# Refining an antibody against a Thiofilum Mth938-like protein

The target, an Mth938-like domain-containing protein from Thiofilum: MKFSEALLDSTYRITGYDAQTLKVNGQVFEQSILLTAQSLEQPWSTKTFRDWGVSDITPLLQLKVEILLIGSGYRYQPLAPELYQLLVEHKQGFEVMDTAAACRTFNLLLMEARSVAAALFIN

The starting antibody Fv, its heavy (HC) and light (LC) chains each numbered sequentially: VH: QVQLVESGPEMRKPGESLKISCKTSGYKLKYYRIAWVRQLPGKGLQWMGIINAGDGITRYHPSVQGHVTMSTDSSLTTAYLQWSSLKASDTGIYYCARPIPSIIIDSGLQSWGQGTLVTVSS VL: DIQLTQSPDSLAVSLGERATINCKSSQSLYDEDFDKNLLAWYQHKSGQPPKLLFFWASFRASGVSDRFSGSGSGTDFTLTIDNLQAEDVALYYCQHYFGRNKNFGQGTKLEIK

Structure prediction before any mutation:
């Protein structure tokens, strides 16, 4: 799947996704990423979305972003109830969606000058 | 209930600088964003761009990229639109506007300032 | 870049009648992930700032009369004003939020016949 590019200088943009890889500024990634307009990290190594726990999500609450996008992988998977509740209690604006949708939404929100982070699982 | 109050009418000559303002009142949001929209004589509305006051990120329409600068003050209560060198073709009305709050997928400008008339002539 | 073309450019309608304004986009404005069309309608009366009428094509903004309705999807959108009143004399604009530049249509002038 190829996404429309936002022309943003010195920023990360998602340029492709399939169930095995994610492309950011043309560079290929095979593991989950944490992405903002200005940063790219891989804090979850080989952990799957299903194995995501409180210790994995707690650092995201310290990101000062308006919107947190969570891409659950190739197919939509709901956020575990304890993680969902943590985000709600923190009053974090967030959406959980399949990763293709999260990629499209991330690029769109960047064009809006929105403050957004995306936690993207590939499969 | 955000109110946007713009600075008053301005008259300038070509080549002069100008900075107009848009002051917010009421509730101040952490992720405060202001769009600028202009109407040139005999033309419709034109979106010029948007600034996020929280991080200073701007997006400019290509037709004004490099010609205007959007900024905010340190108190995050006032947005500015600035020209370093005005052209006669800049004559028009300049509106600031705030996107619909509390939605993820944006689709409109809910609150508008009253407009600033900018006249650039010899 | 997405362009919006409104039709007609100007329209004269008798008081109490229905006014219909169309907006056509060069590309679809439908966002499949949120099931929304990223299109807004505005009323711009002389001497006043623009007023938001609809967002997401058909969602009524606060304070907008139920005589107004927004409809359409994809590339074709319609603003309808029923029971036309004198205060509805204005310029009407569509604007898209699907892409980099948030272009307005060229506007439609509505007058009383």
């Amino acid at each position: 799947m190829k996404f429309s590019e936002a022309l943003l200088d010195s920023t990360y943009r998602i340029t492709g996704y399939d169930a095995q890889t994610l492309k950011v500024n043309g560079q290929v990634f095979e593991q989950s990423i944490l992405l903002t307009a200005q940063s790219l990290e891989q804090p979850w190594s080989t952990k799957t979305f299903r194995d995501w726990g409180v210790s994995d999500i707690t650092p995201l609450l310290q990101l000062k972003v308006e919107i947190l996008l969570i891409g659950s992988g190739y197919r939509y998977q709901p956020l575990a109830p304890e993680l969902y509740q943590l985000l709600v209690e923190h009053k974090q604006g967030f959406e959980v969606m399949d990763t293709a949708a999260a990629c499209r939404t991330f690029n769109l929100l960047l064009m809006e000058a929105r403050s957004v982070a995306a936690a993207l699982f590939i499969n | 209930q955000v109110q946007l109050v713009e600075s008053g009418p301005e008259m300038r000559k070509p080549g002069e600088s100008l900075k107009i303002s848009c002051k917010t009142s009421g509730y101040k949001l952490k992720y405060y964003r202001i769009a600028w929209v202009r109407q040139l004589p005999g033309k419709g509305l034109q979106w010029m761009g948007i600034i996020n006051a929280g991080d200073g990120i701007t997006r400019y329409h290509p037709s004004v990229q490099g010609h205007v600068t959007m900024s905010t003050d340190s108190s995050l209560t006032t947005a500015y639109l600035q020209w370093s060198s005005l052209k006669a073709s800049d004559t028009g009305i300049y509106y600031c506007a705030r996107p619909i709050p509390s939605i993820i997928i944006d689709s409109g400008l809910q609150s508008w300032g009253q407009g600033t008339l900018v006249t650039v002539s010899s | 870049d997405i362009q919006l073309t409104q039709s007609p450019d100007s329209l004269a309608v008798s008081l109490g009648e229905r006014a219909t304004i169309n907006c056509k986009s060069s590309q679809s404005l439908y966002d499949e992930d949120f099931d929304k069309n990223l299109l807004a309608w505005y009323q711009h009366k002389s001497g006043q700032p623009p007023k938001l009428l609809f967002f997401w094509a058909s969602f009524r903004a606060s304070g907008v009369s139920d005589r107004f309705s927004g409809s359409g999807s994809g590339t074709d959108f319609t603003l309808t004003i029923d029971n036309l009143q004198a205060e509805d004399v204005a310029l009407y604009y569509c604007q898209h939020y699907f892409g980099r530049n948030k272009n307005f249509g060229q506007g439609t002038k509505l007058e009383i016949k």

Nothing here was tested at the bench, so all structures and effects on binding are computed predictions.

## 1. HC Y31F + D106G

How does HC Y31F + D106G alter the way the binder recognises the target? Predicted recognition improves, and both replacements are kept.

In CDR-H1, Phe31 rests against target Val65, Glu66 and Ser115 as Tyr31 does, minus the hydrogen bond to the Val65 backbone. In CDR-H3, Asp106 sits near the like-charged target Glu112, whereas Gly106 hydrogen-bonds to it through the backbone. HC Ile105 also gains contact with target Leu108. Relief of repulsion is a plausible cause, though neither replacement is tried alone.

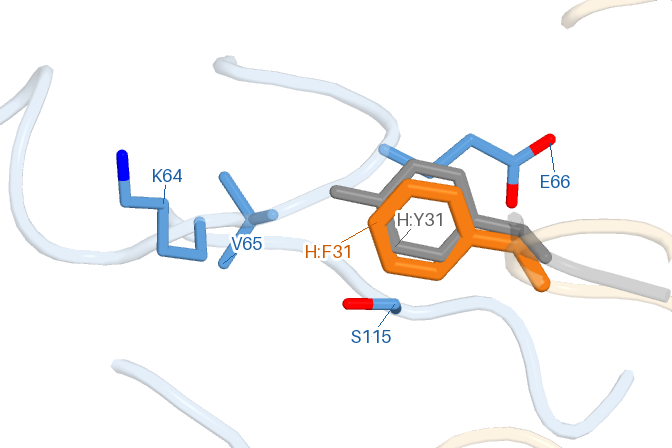
HC Y31F beside target Val65, Glu66 and Ser115, with the old side chain gray, the new one orange and target residues blue. Only one of the repeated predictions is pictured each time, with dashes for its possible hydrogen bonds; some don't hold up in repeat predictions, and the text doesn't count them.

## 2. LC F34H

Would LC F34H be a gain or a loss for binding? A predicted gain, and it is carried forward.

Phe34 in CDR-L1 lies against target Met97 and Thr105. His34 keeps Thr105 and trades Met97 for packing and a hydrogen bond with target Glu95. A ring with polar nitrogens may suit this partly acidic surface better than a purely hydrocarbon one.

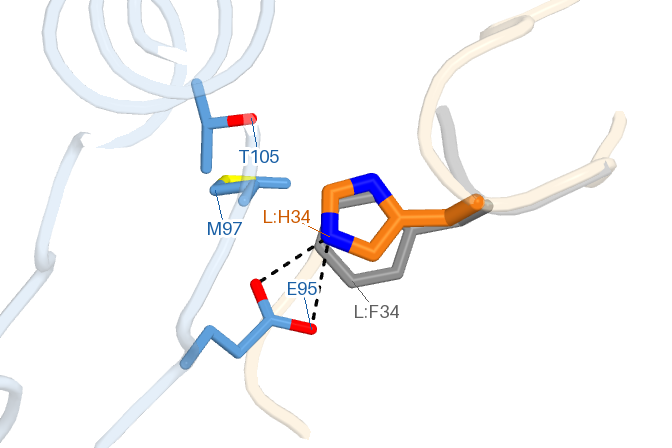
LC F34H with target Glu95, Met97 and Thr105.

## 3. HC R33W + R59I

Is this a worse binder after HC R33W + R59I than the best design so far? Yes, it is predicted to bind far worse, and the pair is dropped.

Arg33 in CDR-H1 hydrogen-bonds to the backbone of target Glu112 and lies against Arg114. Arg59 in CDR-H2 bonds to the backbone of target Leu110 and touches Met111. Hydrophobic replacements probably cannot reproduce these bonds, but the mutant cannot be placed reliably on the target, so its contacts are unknown.

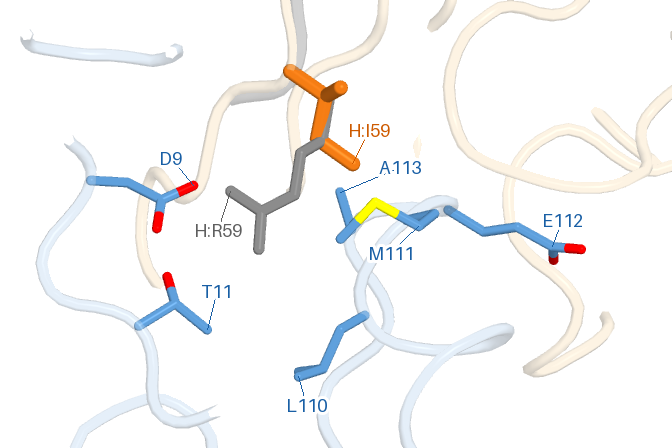
HC R59I, overlaid on the earlier design's pose, near target Leu110, Met111 and Glu112.

## 4. HC N52V

Is binding impaired by HC N52V? Yes, the prediction is weaker binding, so Asn52 stays.

This CDR-H2 asparagine touches target Ala113 and hydrogen-bonds to its backbone. Valine keeps only the packing, and HC Arg33 loses its bond to target Glu112 too. A new salt bridge between LC Arg100 and target Asp9 apparently cannot compensate, suggesting that this target loop needs polar partners for its backbone.

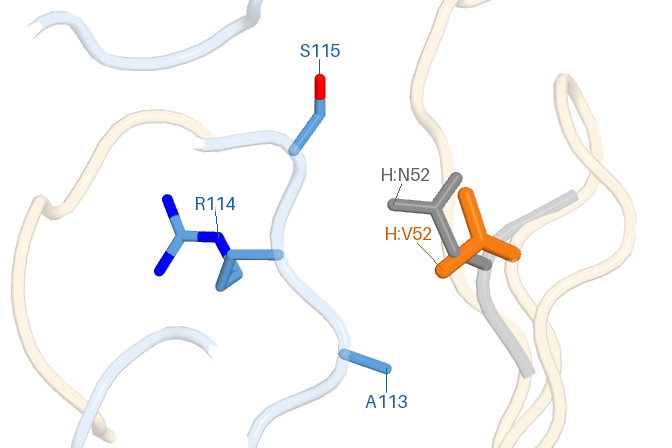
HC N52V beside target Ala113, Arg114 and Ser115.

## 5. LC H34Y + R100I

How does LC H34Y + R100I alter recognition? Predicted recognition is essentially unchanged, and the mutant is set aside.

Tyr34 gives up histidine's contacts with target Glu95 and lies on Met97 and Thr105. In CDR-L3, Ile100 retains arginine's contact with target Met111 but not Leu7, while HC Arg59 gains target Ala113. The Glu95 hydrogen bond thus seems dispensable in this combination, although opposing effects could be cancelling.

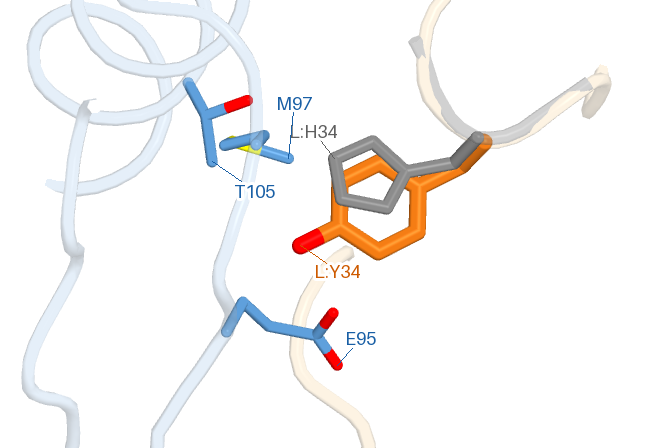
LC H34Y with target Glu95, Met97 and Thr105.

## 6. HC I50V + G106P

Would HC I50V + G106P be a gain or a loss? Neither, by prediction, so it is not adopted.

Position 50 in CDR-H2 only grazes target Glu112 and Ala113 with either side chain. Proline has no backbone NH, and Pro106 exchanges glycine's hydrogen bond for packing on target Leu108 and Glu112. HC Ile105 leaves Leu108, while LC Lys102 forms a salt bridge with Glu112. These trades may roughly balance.

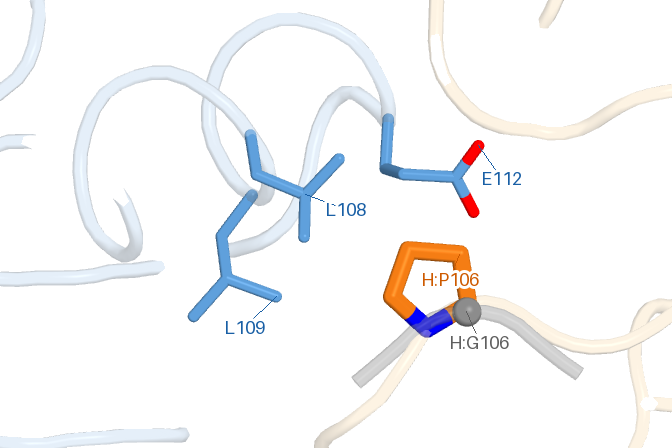
HC G106P near target Leu108, Leu109 and Glu112.

## 7. LC D33N + K102R

Does LC D33N + K102R make a worse binder than the best design so far? Yes, modelled binding is weaker, and both are discarded.

Asp33 in CDR-L1 touches target Ala101 and forms a salt bridge with Arg104. Neutral Asn33 instead hydrogen-bonds to Arg104, Thr105 and the Ala101 backbone. In CDR-L3, Lys102 only brushes target Met111 and Glu112, whereas Arg102 lies against both and bonds to the Met111 backbone. The lost charge pair may outweigh these additions, but either replacement could be responsible.

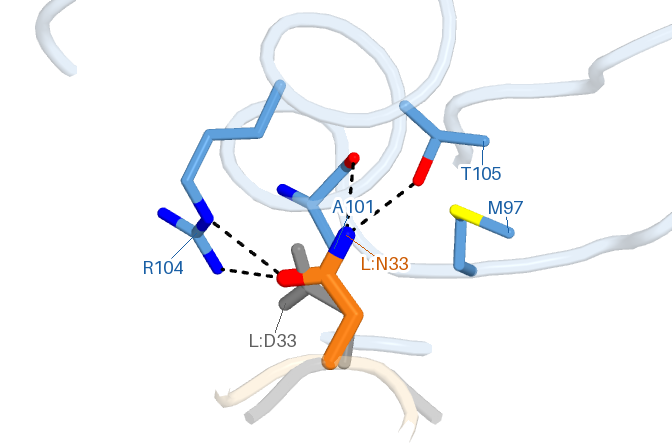
LC D33N facing target Ala101, Arg104 and Thr105.

## 8. LC D33E

Is binding impaired by LC D33E? Yes, severely, according to the prediction, so Asp33 remains.

Glutamate preserves both the contact with target Ala101 and the salt bridge to Arg104, so the contacts do not explain the drop. Its extra methylene may fit awkwardly against this helix. Charge alone is evidently not enough.

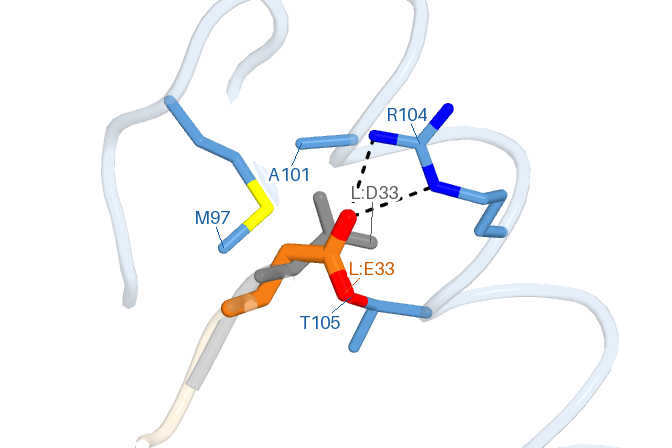
LC D33E facing target Ala101, Arg104 and Thr105.

## 9. HC I57P + I103V

How does HC I57P + I103V affect recognition? It is expected to stay about the same, and both isoleucines are retained.

Pro57 in CDR-H2 touches target Ala113 just as isoleucine does, though HC Arg59 slips off target Met111. In CDR-H3, position 103 hydrogen-bonds to target Arg114 through its backbone, which probably explains why a shorter side chain serves equally well.

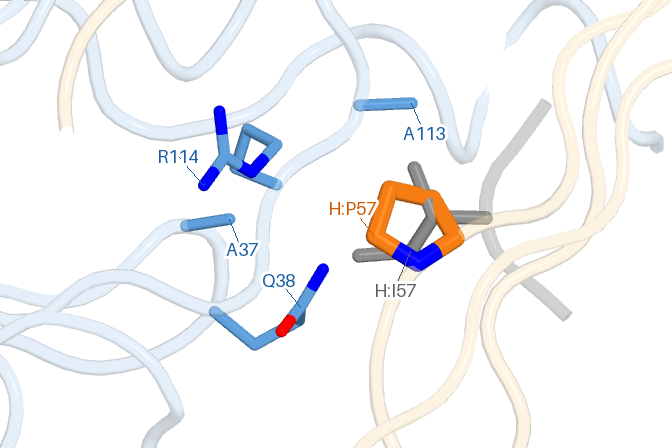
HC I57P near target Ala37, Gln38 and Ala113.

## 10. HC R33D

Would HC R33D be a gain or a loss? A large predicted loss, and it is rejected.

Arg33 lies beside the positive target Arg114, so reversing its charge looks attractive. Yet aspartate cannot donate arginine's hydrogen bond to the target Glu112 backbone, and it could bring negative charge near that acidic residue. This remains an inference, because the mutant has no dependable binding pose.

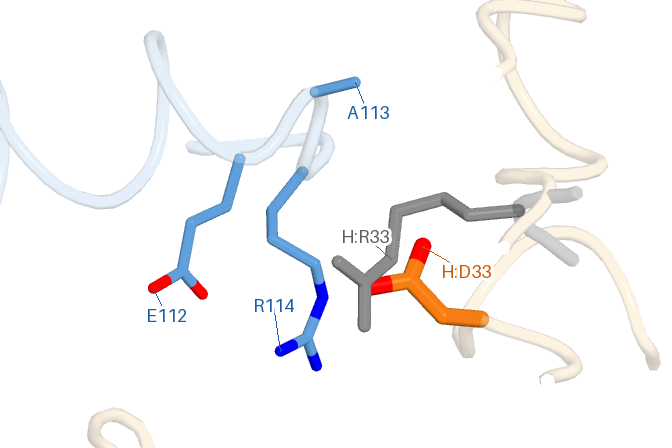
HC R33D with target Glu112, Ala113 and Arg114.

## 11. HC I57Y + I104Y

Is the binder worse after HC I57Y + I104Y than the best design so far? No, predicted binding is similar, and the pair is not kept.

Tyr57 extends beyond target Ala113 to Thr11, Ala37 and Leu110. In CDR-H3, Tyr104 keeps isoleucine's packing on target Ile67, Glu95 and Leu109 and its backbone bond to Arg114, adding Thr105 and a hydrogen bond to Glu95. HC Ile105 gains Leu109. However, HC Arg59 loses its bond to target Leu110 and LC His34 stops packing on Glu95, so the larger rings may gain at their neighbours' expense.

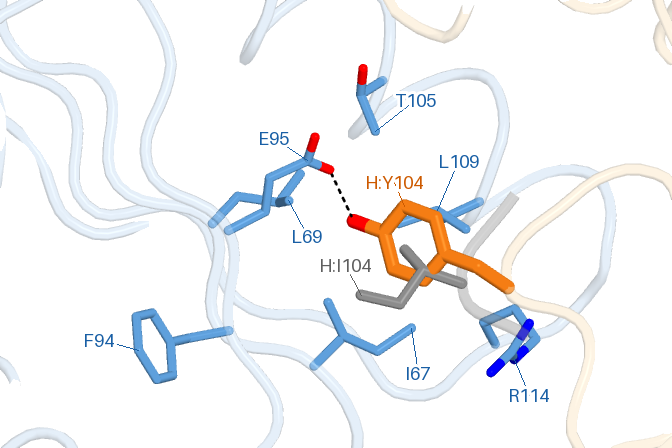
HC I104Y among target Ile67, Glu95, Thr105, Leu109 and Arg114.

## 12. LC D31E

Is binding impaired by LC D31E? No, it is predicted to be preserved, and the design keeps Asp31.

This CDR-L1 aspartate scarcely reaches target Leu108, while the longer glutamate rests against it. An acidic side chain probably gains little from leaning on a hydrophobic one.

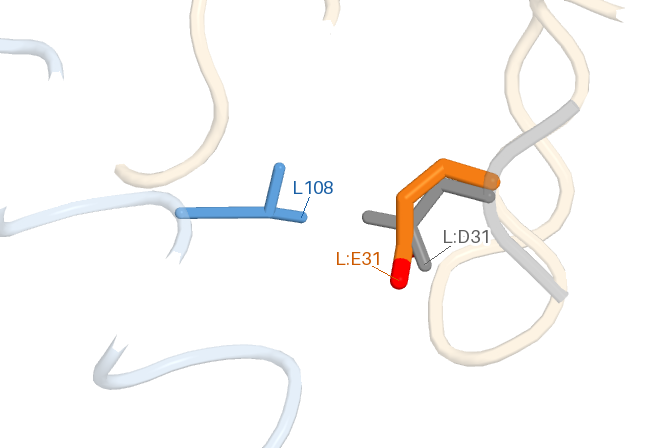
LC D31E beside target Leu108.

## 13. HC L29S + T58K

How does HC L29S + T58K alter recognition? Modelled recognition improves, and this mutant becomes the best design so far.

Position 29 in CDR-H1 has no lasting target contact as leucine or serine. Nor does Thr58 in CDR-H2, but the long, positive Lys58 reaches target Glu5, packing against it and forming a salt bridge. That is the likelier source of the gain, though an indirect contribution from Ser29 cannot be excluded.

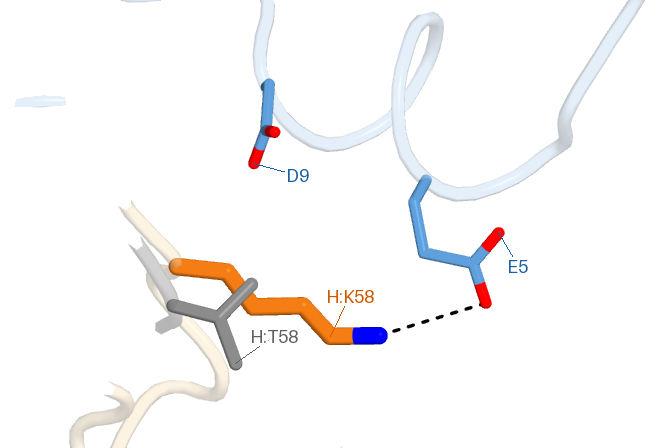
HC T58K with target Glu5 and Asp9.

## 14. HC D55N + I104L

Would HC D55N + I104L be a gain or a loss? Computed binding shows neither, so the pair is left out.

Asp55 in CDR-H2 skims target Gln38 and Ser115, while Asn55 makes a backbone hydrogen bond to Gln38, apparently of little net value. Leu104 reproduces isoleucine's packing on target Ile67 and Glu95 and its backbone bond to Arg114, as suits a similar hydrophobic side chain.

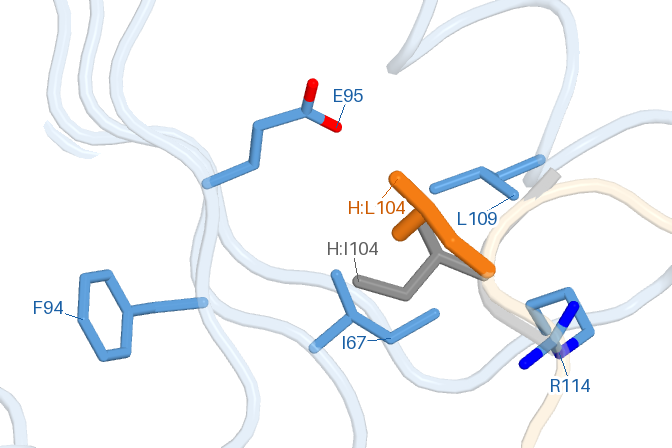
HC I104L among target Ile67, Glu95 and Arg114.

## 15. HC I57L + LC Y30L

Does HC I57L + LC Y30L give a worse binder than the best design so far? No, it is expected to bind about as well, and it is not taken forward.

HC Leu57 adds target Ala37 to the existing Ala113 contact, while position 30 in CDR-L1 makes no persistent contact either way. HC Phe31 gains target Lys64, but HC Ile104 leaves target Ile67 and LC Glu32 loses its salt bridge to target Arg104. These shifts seem to be minor or to offset each other.

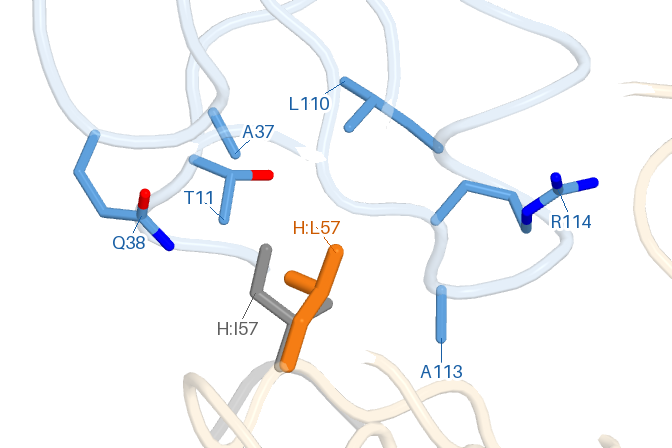
HC I57L near target Ala37, Leu110 and Ala113.

## 16. HC I57L

Is binding impaired by HC I57L alone? No, predicted binding holds steady, and Ile57 stays.

Leucine again touches target Ala37 as well as Ala113, this time without the other shifts. The extra contact seems to be worth little, and those shifts may have come from LC Y30L.

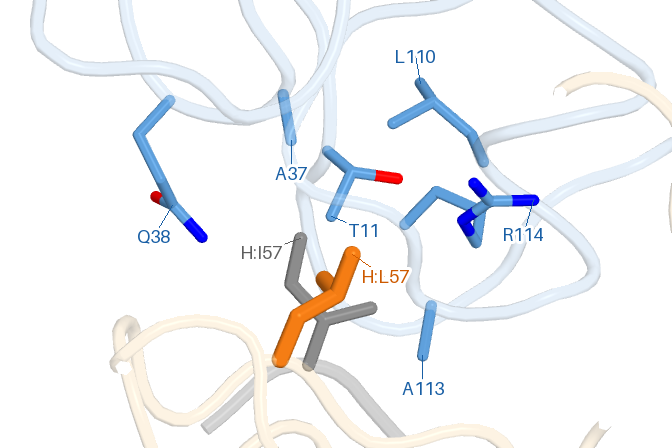
HC I57L alone, near target Ala37 and Ala113.

## 17. HC G106Y + LC G99R

How does HC G106Y + LC G99R alter recognition? Predicted recognition worsens sharply, and both are rejected.

HC Gly106 now only grazes target Glu112, and Tyr106 presses against it. In CDR-L3, Gly99 brushes target Met111, but Arg99 finds no stable partner. HC Ile105 loses target Leu108, LC Glu32 its salt bridge to Arg104, and LC His34 its packing on Glu95. Bulky side chains in place of glycines may distort the loops, though the blame cannot be assigned to either alone.

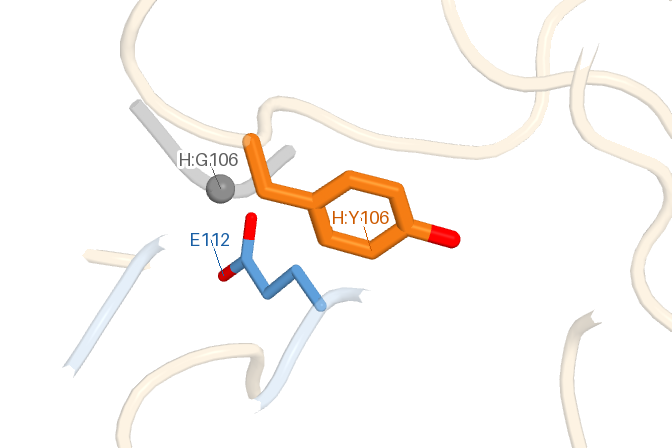
HC G106Y beside target Glu112.

## What this target wants from a binder

The best design overall is mutant 13, carrying HC L29S + Y31F + T58K + D106G and LC F34H. It has a confidently modelled interface and is predicted to bind far better than the starting antibody.

Its sequence: VH: QVQLVESGPEMRKPGESLKISCKTSGYKSKFYRIAWVRQLPGKGLQWMGIINAGDGIKRYHPSVQGHVTMSTDSSLTTAYLQWSSLKASDTGIYYCARPIPSIIIGSGLQSWGQGTLVTVSS VL: DIQLTQSPDSLAVSLGERATINCKSSQSLYDEDHDKNLLAWYQHKSGQPPKLLFFWASFRASGVSDRFSGSGSGTDFTLTIDNLQAEDVALYYCQHYFGRNKNFGQGTKLEIK

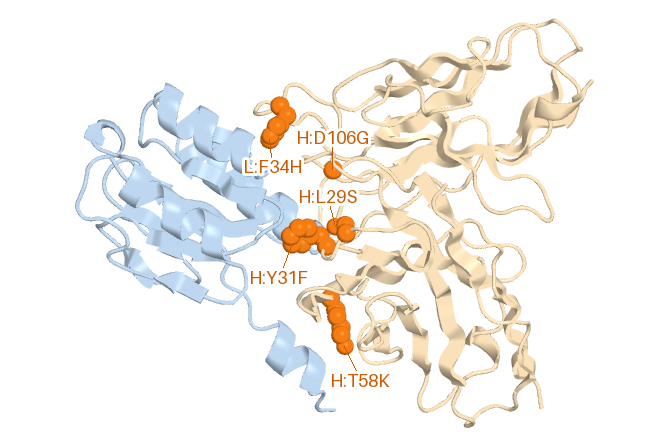
The whole final complex, with the target pale blue, the binder pale orange and the side chains that differ from the start as orange spheres.

The predictions favor hydrogen-bond partners for the target backbone from Leu110 to Ala113, supplied by HC Arg33, Asn52 and Arg59. The backbones of HC 103 and 104 hold target Arg114. Around this core, they favor hydrophobic packing from HC Phe31 on target Val65, HC Ile104 on Ile67 and HC Ile105 on Leu108.

Among polar side chains, they favor LC Asp33 specifically, alongside LC Glu32, opposite target Arg104, and histidine over phenylalanine at LC 34, near target Glu95. Judging from paired replacements, they also favor lysine at HC 58 for target Glu5 and a small, uncharged residue at HC 106 beside target Glu112. HC 57 and 104 tolerate several hydrophobic side chains without a clear gain.

They argue against an acid at HC 33, valine at HC 52, a longer acid at LC 33, hydrophobic replacements for both HC arginines together, and bulk at HC 106 and LC 99 together. Extra contacts alone do not reliably improve predicted binding.